An antibody Fv against a MarR family regulator

A tryptophan, the only one in the target sequence, marks this largely helical site on a MarR family transcriptional regulator from Alphaproteobacteria. All structures and binding outcomes described here came from computation, and none was measured.

Target: MAARFGLNTTDLECLDLIQLQGRVSAGELAAATGLTSGAVTALIDRMERAGYVERVDDPADRRRVLVRIRKGSIGDIEKVYAPLQKRMFGLWSQYSAADLEVVADFLSRSLELSVACVTELRNQKASRKPL

Starting Fv: VH: EVQLQQSGPELVKPGASVKISCKASGYTFINYPMNWVKQSHGKNLEWIGLIQPKYGATRYNQKFKGKATLTVDKSSRTAYMELLSLTSEDSAVYYCARDFLNLRFMAVWGAGTTVTVSS VL: DIQMTQTTSSLSASLGDRVTISCRASQDVYEKLHWYQQKPDGTVNLLIFYASFLFSGVPSRFSGSGSGTDYSLTISNLEQEDIATYFCQQSYSYPFTFGGGTKLEIK

Backbone model:
Amino acid sequence: MAARFGLNTTDLECLDLIQLQGRVSAGELAAATGLTSGAVTALIDRMERAGYVERVDDPADRRRVLVRIRKGSIGDIEKVYAPLQKRMFGLWSQYSAADLEVVADFLSRSLELSVACVTELRNQKASRKPL
Amino acid sequence: EVQLQQSGPELVKPGASVKISCKASGYTFINYPMNWVKQSHGKNLEWIGLIQPKYGATRYNQKFKGKATLTVDKSSRTAYMELLSLTSEDSAVYYCARDFLNLRFMAVWGAGTTVTVSS
Amino acid sequence: DIQMTQTTSSLSASLGDRVTISCRASQDVYEKLHWYQQKPDGTVNLLIFYASFLFSGVPSRFSGSGSGTDYSLTISNLEQEDIATYFCQQSYSYPFTFGGGTKLEIK
Repeated sequence: MAARFGLNTTDLECLDLIQLQGRVSAGELAAATGLTSGAVTALIDRMERAGYVERVDDPADRRRVLVRIRKGSIGDIEKVYAPLQKRMFGLWSQYSAADLEVVADFLSRSLELSVACVTELRNQKASRKPL
Repeated sequence: EVQLQQSGPELVKPGASVKISCKASGYTFINYPMNWVKQSHGKNLEWIGLIQPKYGATRYNQKFKGKATLTVDKSSRTAYMELLSLTSEDSAVYYCARDFLNLRFMAVWGAGTTVTVSS
Repeated sequence: DIQMTQTTSSLSASLGDRVTISCRASQDVYEKLHWYQQKPDGTVNLLIFYASFLFSGVPSRFSGSGSGTDYSLTISNLEQEDIATYFCQQSYSYPFTFGGGTKLEIK
């Protein structure tokens, strides 16, 4: 799903937050997501490269750089993915709202666990050779 | 079962503040934004704003900036809306309404909290 | 702000009738248009999401259509419990906005 836009799931969550607030700093994204400053910078770079966001100066503090949705980019996404979205809603309409919420919760928790496991394995490699 | 239990009716004087609660149950509270909607007697529905409990992010309708403040308490799974400097124009029914799958529509509504501002 | 207009504020119909309620947006909302039913007791239910998709548990006599700026809700085979006020809402742009509502009464 997210890979079709050149974005991962965390990228899409941040895009939603930026659209929600209009403009956000890297620090605000880090606080909201729990990501490191380096991870937030990489995320902003991916979204900017994909054409979805842009960096702008903070009018209230010219030393700060804010991130906002690039004008028109959300509409472009809507046009490209509308047919797929309709097919997805057709499928989802066959399930109860309660069942869809359980599935969504399960997938979200499974993803978080998978990310944690991958991170733990990488830390073992970074500290010493695998046993 | 998803439920939104709103606090009871409020009778308040002009110039006062009121804090309305919306207790959520039957789902993972931080997964979905909570919207707040005003319905004036005999008038259209007006979206006040929303709060995303996972991120703590808020968005307000410009009309309600300075009037409404949205907060959450994750531990009690409760959303709050505080209304400041009440006037008779703030007399209305106020709904909390939960998003569905982050799709930006309001699938579950509370029963509403009536606020009456009278001198 | 995107203005949502429901030209018909009140509508009378007979049991078994087919009724159509219109909603017009001041600009394209890309089918991010949702329909709600508010019962006389104040209870609000989601009926249709994204212009044409029936929400879980909603009777199949409800349907939605439209694109661009023009959308409609259709109720076939009108029943007594369909006495309510019907609102459209767009979620394409903040702030979210509602139509003025169409009150449906049974003759």

Numbering runs sequentially along each chain, not by an antibody scheme. Binder residues are labelled heavy or light, and all others belong to the target.

At the start, heavy L101 and L103 of CDR-H3 lay against that tryptophan, W92, while light F49, Y50 and F53 gathered around F89. Light Y94 covered Q19 and L20. Salt bridges joined heavy R98 to E101, light E31 to K86 and light K32 to E78. Each step was made on the parent, the best design so far, and compared with it.

1. Heavy L50->Y / light S56->A left predicted binding about level. In CDR-H2, the leucine had rested on target L20, whereas the tyrosine found no stable partner. In CDR-L2, alanine lacked the hydroxyl to bond with the A97 backbone but lay against S96 and A97. New contacts elsewhere may have offset the losses, and neither mutation was kept.

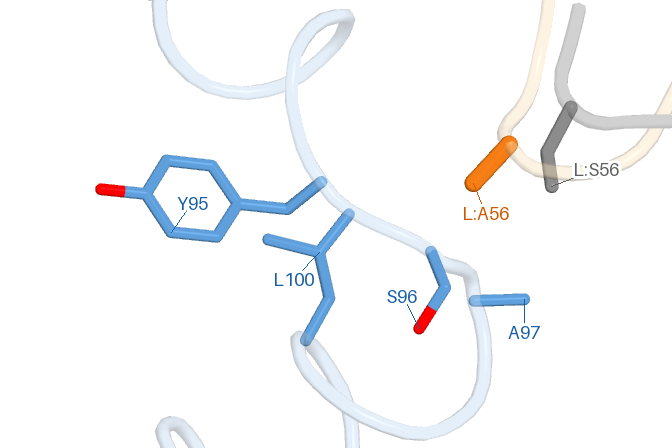
Light S56->A near target S96 and A97, with the old side chain gray, the new one orange and target residues blue. Here and below, any dashes link polar atoms that lie close in one sampled model; the discussion ignores those that don't recur across predictions.

2. Heavy R59->Y came out ahead in the prediction and became the parent. The CDR-H2 arginine had hydrogen-bonded to the target backbone at Q19; the tyrosine lay against Q21 instead. Other CDR-H2 contacts loosened, but light Y94 gained a backbone-to-backbone hydrogen bond with L20. The ring probably let the neighboring loops settle better around this helix.

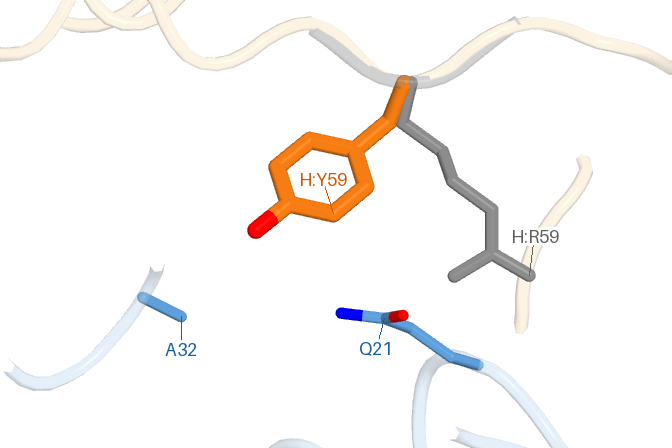
Heavy R59->Y with target Q21 and A32, the old binder overlaid on the new pose.

3. Light Y92->Q / light S93->D was computed to be unfavorable and was dropped. In CDR-L3, glutamine hydrogen-bonded to Q19 and E78 but lacked the tyrosine's packing on Q19. Aspartate, like the serine, only grazed the target. The backbone bond between light Y94 and L20 also vanished, which may have outweighed the new polar contact.

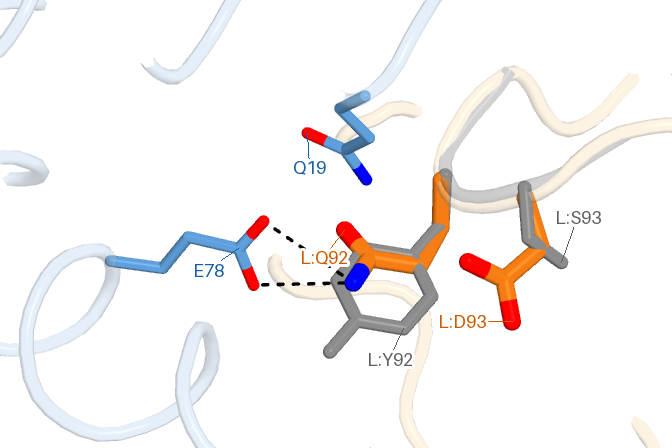
Light Y92->Q / light S93->D with target Q19 and E78, the old binder overlaid on the new pose.

4. With heavy R104->K / light F49->Q, computed binding went down, so the parent stayed. Lysine preserved the CDR-H3 salt bridge to target D16 but lost the arginine's packing on L20. The framework glutamine still met F89, though an amide is a less natural partner for that ring. Either mutation could have been responsible, and the light Y94 backbone bond was again lost.

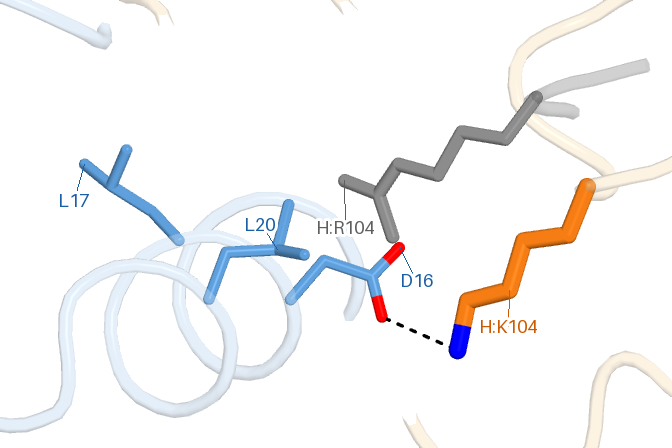
Heavy R104->K beside target D16, L17 and L20.

5. Heavy F100->I made little difference to the prediction and was not retained. The CDR-H3 phenylalanine had spanned target A97, L100 and E101, while the smaller isoleucine reached only E101. Heavy Y55 gained contacts with T33, possibly compensating.

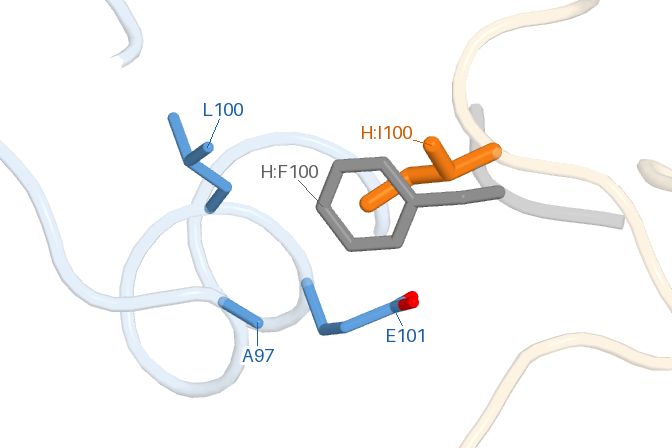
Heavy F100->I beside target A97, L100 and E101.

6. Light S91->G / light Y92->E proved inferior by the score and was discarded. Glycine, like serine, hardly reached target L20. Glutamate kept a hydrogen bond to Q19 but gave up the ring's packing and brought a negative charge close to E78. Repulsion was a plausible cause, although glycine may also have loosened the loop.

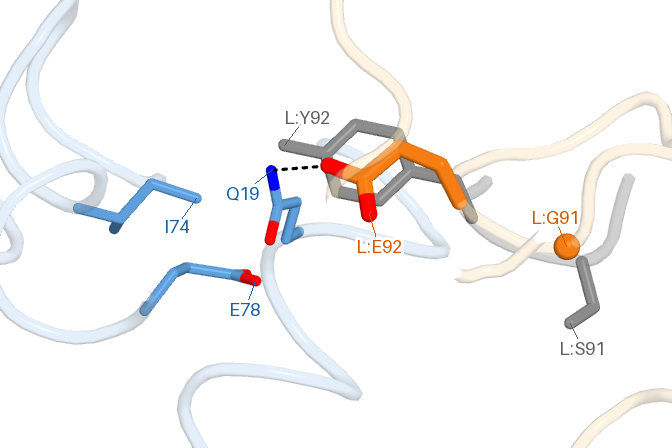
Light S91->G / light Y92->E near target Q19, I74 and E78.

7. After light S56->M, computed binding was essentially unchanged, and the parent stood. Methionine lay against target S96 and A97 as serine had, without the hydrogen bond to the A97 backbone. Together with step 1, this suggested that the bond was dispensable.

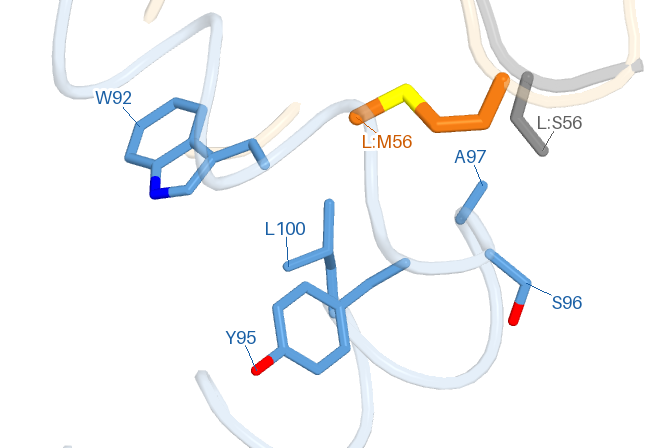
Light S56->M near target W92, S96, A97 and L100.

8. Heavy R104->Y / light Y94->F was superior by the score, and both mutations were carried forward. The new tyrosine gave up the D16 salt bridge but still covered target L20. Phenylalanine preserved the packing on L20 and Q21 and the backbone bond, which needs no hydroxyl. Less polar surroundings plausibly suited the leucine, though neither mutation was tested alone. Heavy Y55 also gained contacts with A32 and T33, but it had done so in the unfavorable step 4 too.

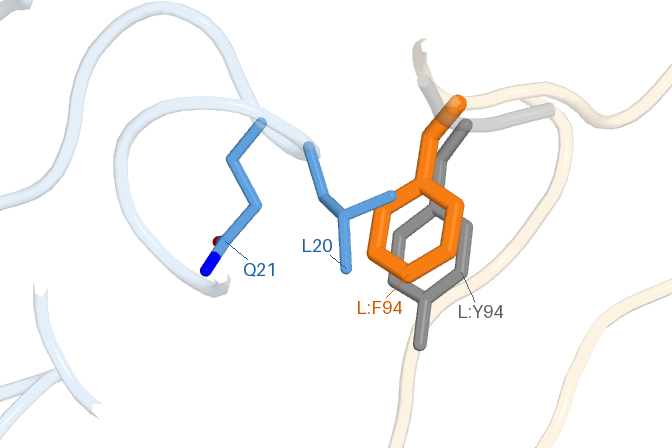
Light Y94->F beside target L20 and Q21.

9. Light Y92->K finished about even with the parent in the prediction and was set aside. Tyrosine had packed and hydrogen-bonded at target Q19, whereas lysine merely brushed Q19, L20 and I74. Losing the ring was therefore tolerable. The setbacks in steps 3 and 6 may have owed more to the acidic residue each added to this loop.

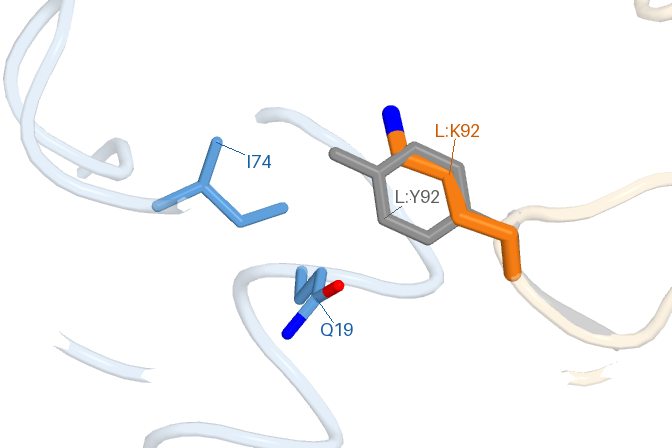
Light Y92->K near target Q19 and I74.

10. Heavy Y27->L had no clear effect on predicted binding and was not adopted. The CDR-H1 tyrosine had only skimmed target E101. Leucine lay against D105, and heavy T28 gained a hydrogen bond to E101, but an aspartate offers a leucine little nonpolar surface to bury.

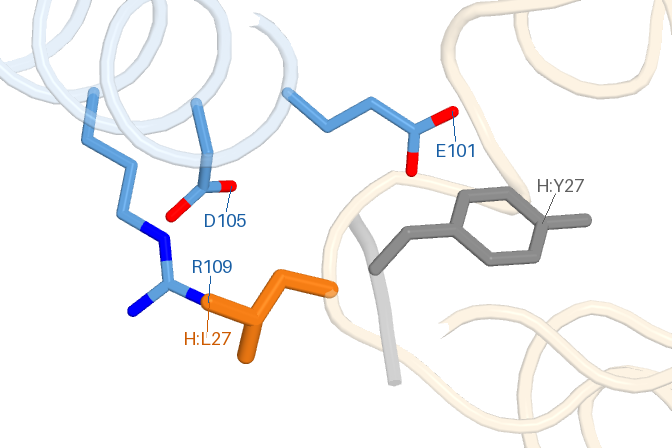
Heavy Y27->L near target E101, D105 and R109.

11. Predicted binding was stronger with heavy D99->N / light S93->M, which became the parent. Methionine reached onto target L20, where serine had made only glancing contact, adding a nonpolar partner for the leucine. Heavy position 99 had no lasting target contact either way, but neighboring heavy F100 gained packing on W92. Removing the charge may have adjusted CDR-H3, so the credit could not be divided.

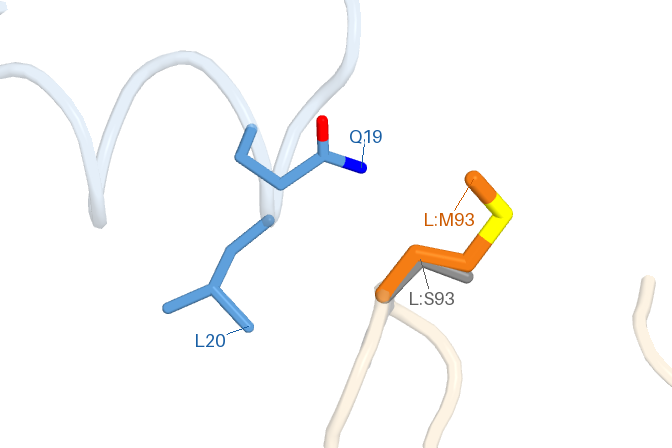
Light S93->M beside target Q19 and L20.

12. Heavy N31->H was computed to be roughly neutral and was not kept. The CDR-H1 asparagine had scarcely met target D105 and S108. Histidine lay against S108 and hydrogen-bonded to E112, but such polar bonds may only replace those otherwise made with water.

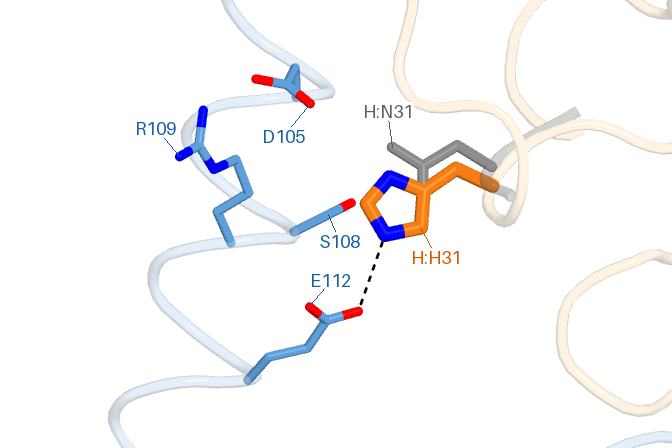
Heavy N31->H near target D105, S108, R109 and E112.

13. Heavy N31->H / heavy A107->N left the prediction much where it was, and the parent remained. Histidine now hydrogen-bonded to both S108 and E112. In CDR-H3, asparagine bonded to E101, where alanine had made no stable contact. However, heavy F100 slipped off A97 and E101, and heavy L101 left W92, perhaps cancelling any benefit.

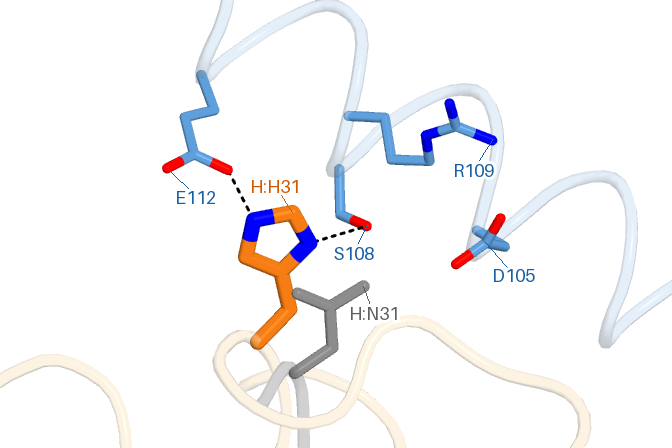
Heavy N31->H, here in the double mutant, near target D105, S108, R109 and E112.

14. Heavy Y59->R / light Y30->S fell far behind in the prediction and was rejected. Arginine traded the ring's contact with target Q21 for packing on L20 and hydrogen bonds to the Q19 and L20 backbone. In CDR-L1, serine lost the tyrosine's contacts with I74 and E78. Step 2 had already favored tyrosine at heavy 59, so the reversal probably contributed, with the lost light-chain ring possibly adding to the cost.

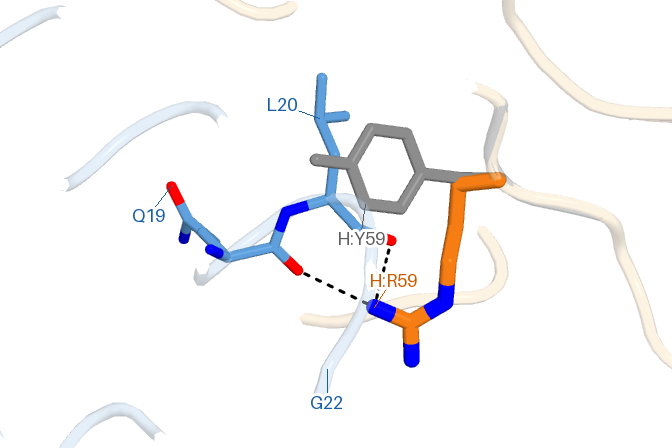
Heavy Y59->R near target Q19, L20 and G22, the old binder overlaid on the new pose.

15. Heavy Y104->M gave weaker predicted binding, so the tyrosine stayed. Both side chains lay against target L20, and the contacts alone did not explain the difference. A broad, rigid ring may fill this space better than a flexible chain.

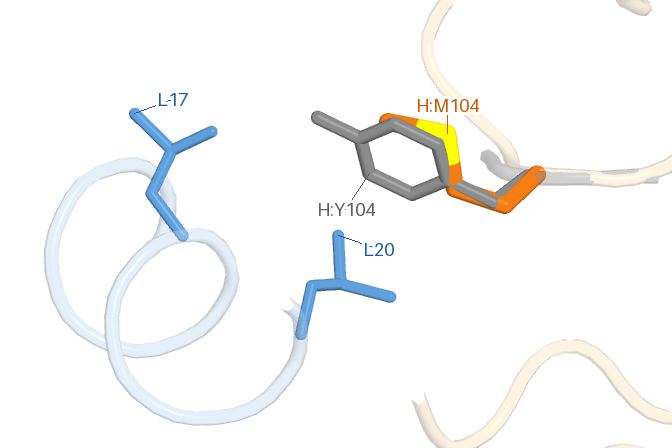
Heavy Y104->M beside target L17 and L20.

16. With light V29->I, computed binding held about steady, and the mutation was not kept. Neither CDR-L1 side chain had a stable target contact. Light M93 lost its packing on L20 without a clear penalty, a caution against crediting step 11 to that contact alone.

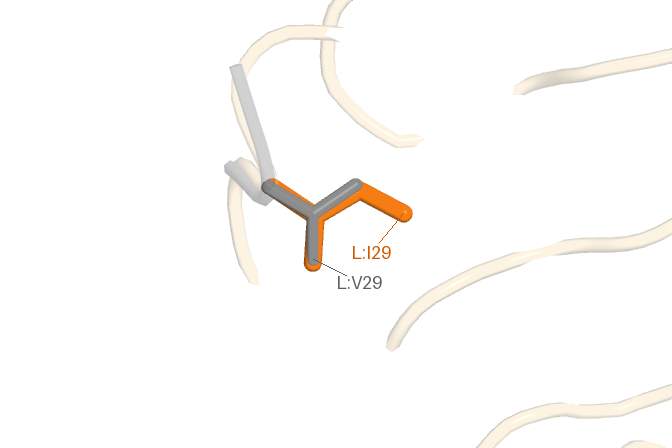
Light V29->I, with no target residue close enough to be drawn.

The best design came from step 11 and carried heavy R59->Y / heavy D99->N / heavy R104->Y / light S93->M / light Y94->F. It was far superior to the start by the score, and its predicted interface was moderately confident.

Final Fv: VH: EVQLQQSGPELVKPGASVKISCKASGYTFINYPMNWVKQSHGKNLEWIGLIQPKYGATYYNQKFKGKATLTVDKSSRTAYMELLSLTSEDSAVYYCARNFLNLYFMAVWGAGTTVTVSS VL: DIQMTQTTSSLSASLGDRVTISCRASQDVYEKLHWYQQKPDGTVNLLIFYASFLFSGVPSRFSGSGSGTDYSLTISNLEQEDIATYFCQQSYMFPFTFGGGTKLEIK

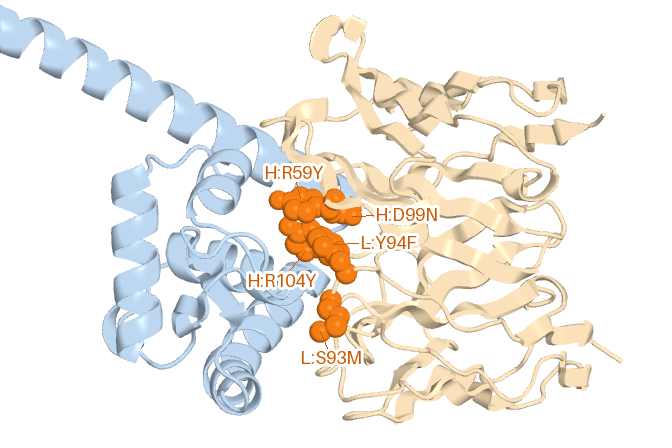
The final complex, with the target pale blue, the binder pale orange and side chains that differ from the start as orange spheres.

The predictions favored aromatic and nonpolar cover for target L20 and Q21: tyrosines at heavy 59 and 104, and phenylalanine at light 94 with its backbone bonded to L20, joined by light M93 and F96. Single mutations supported only the two tyrosines directly.

Around target F89 and W92, the favored design kept hydrophobic partners in heavy F100, L101 and L103 and light F49, Y50 and F53. It also retained light Y30 against I74, heavy Y55 against A32 to G34, and the salt bridges to E78, K86 and E101, though none of these was shown to be essential. Extra contacts from CDR-H1 brought no computed gain, and light 56 tolerated both replacements. The predictions argued against acidic residues in CDR-L3 near Q19 and E78, and against flexible side chains in place of the rings at heavy 59 and 104.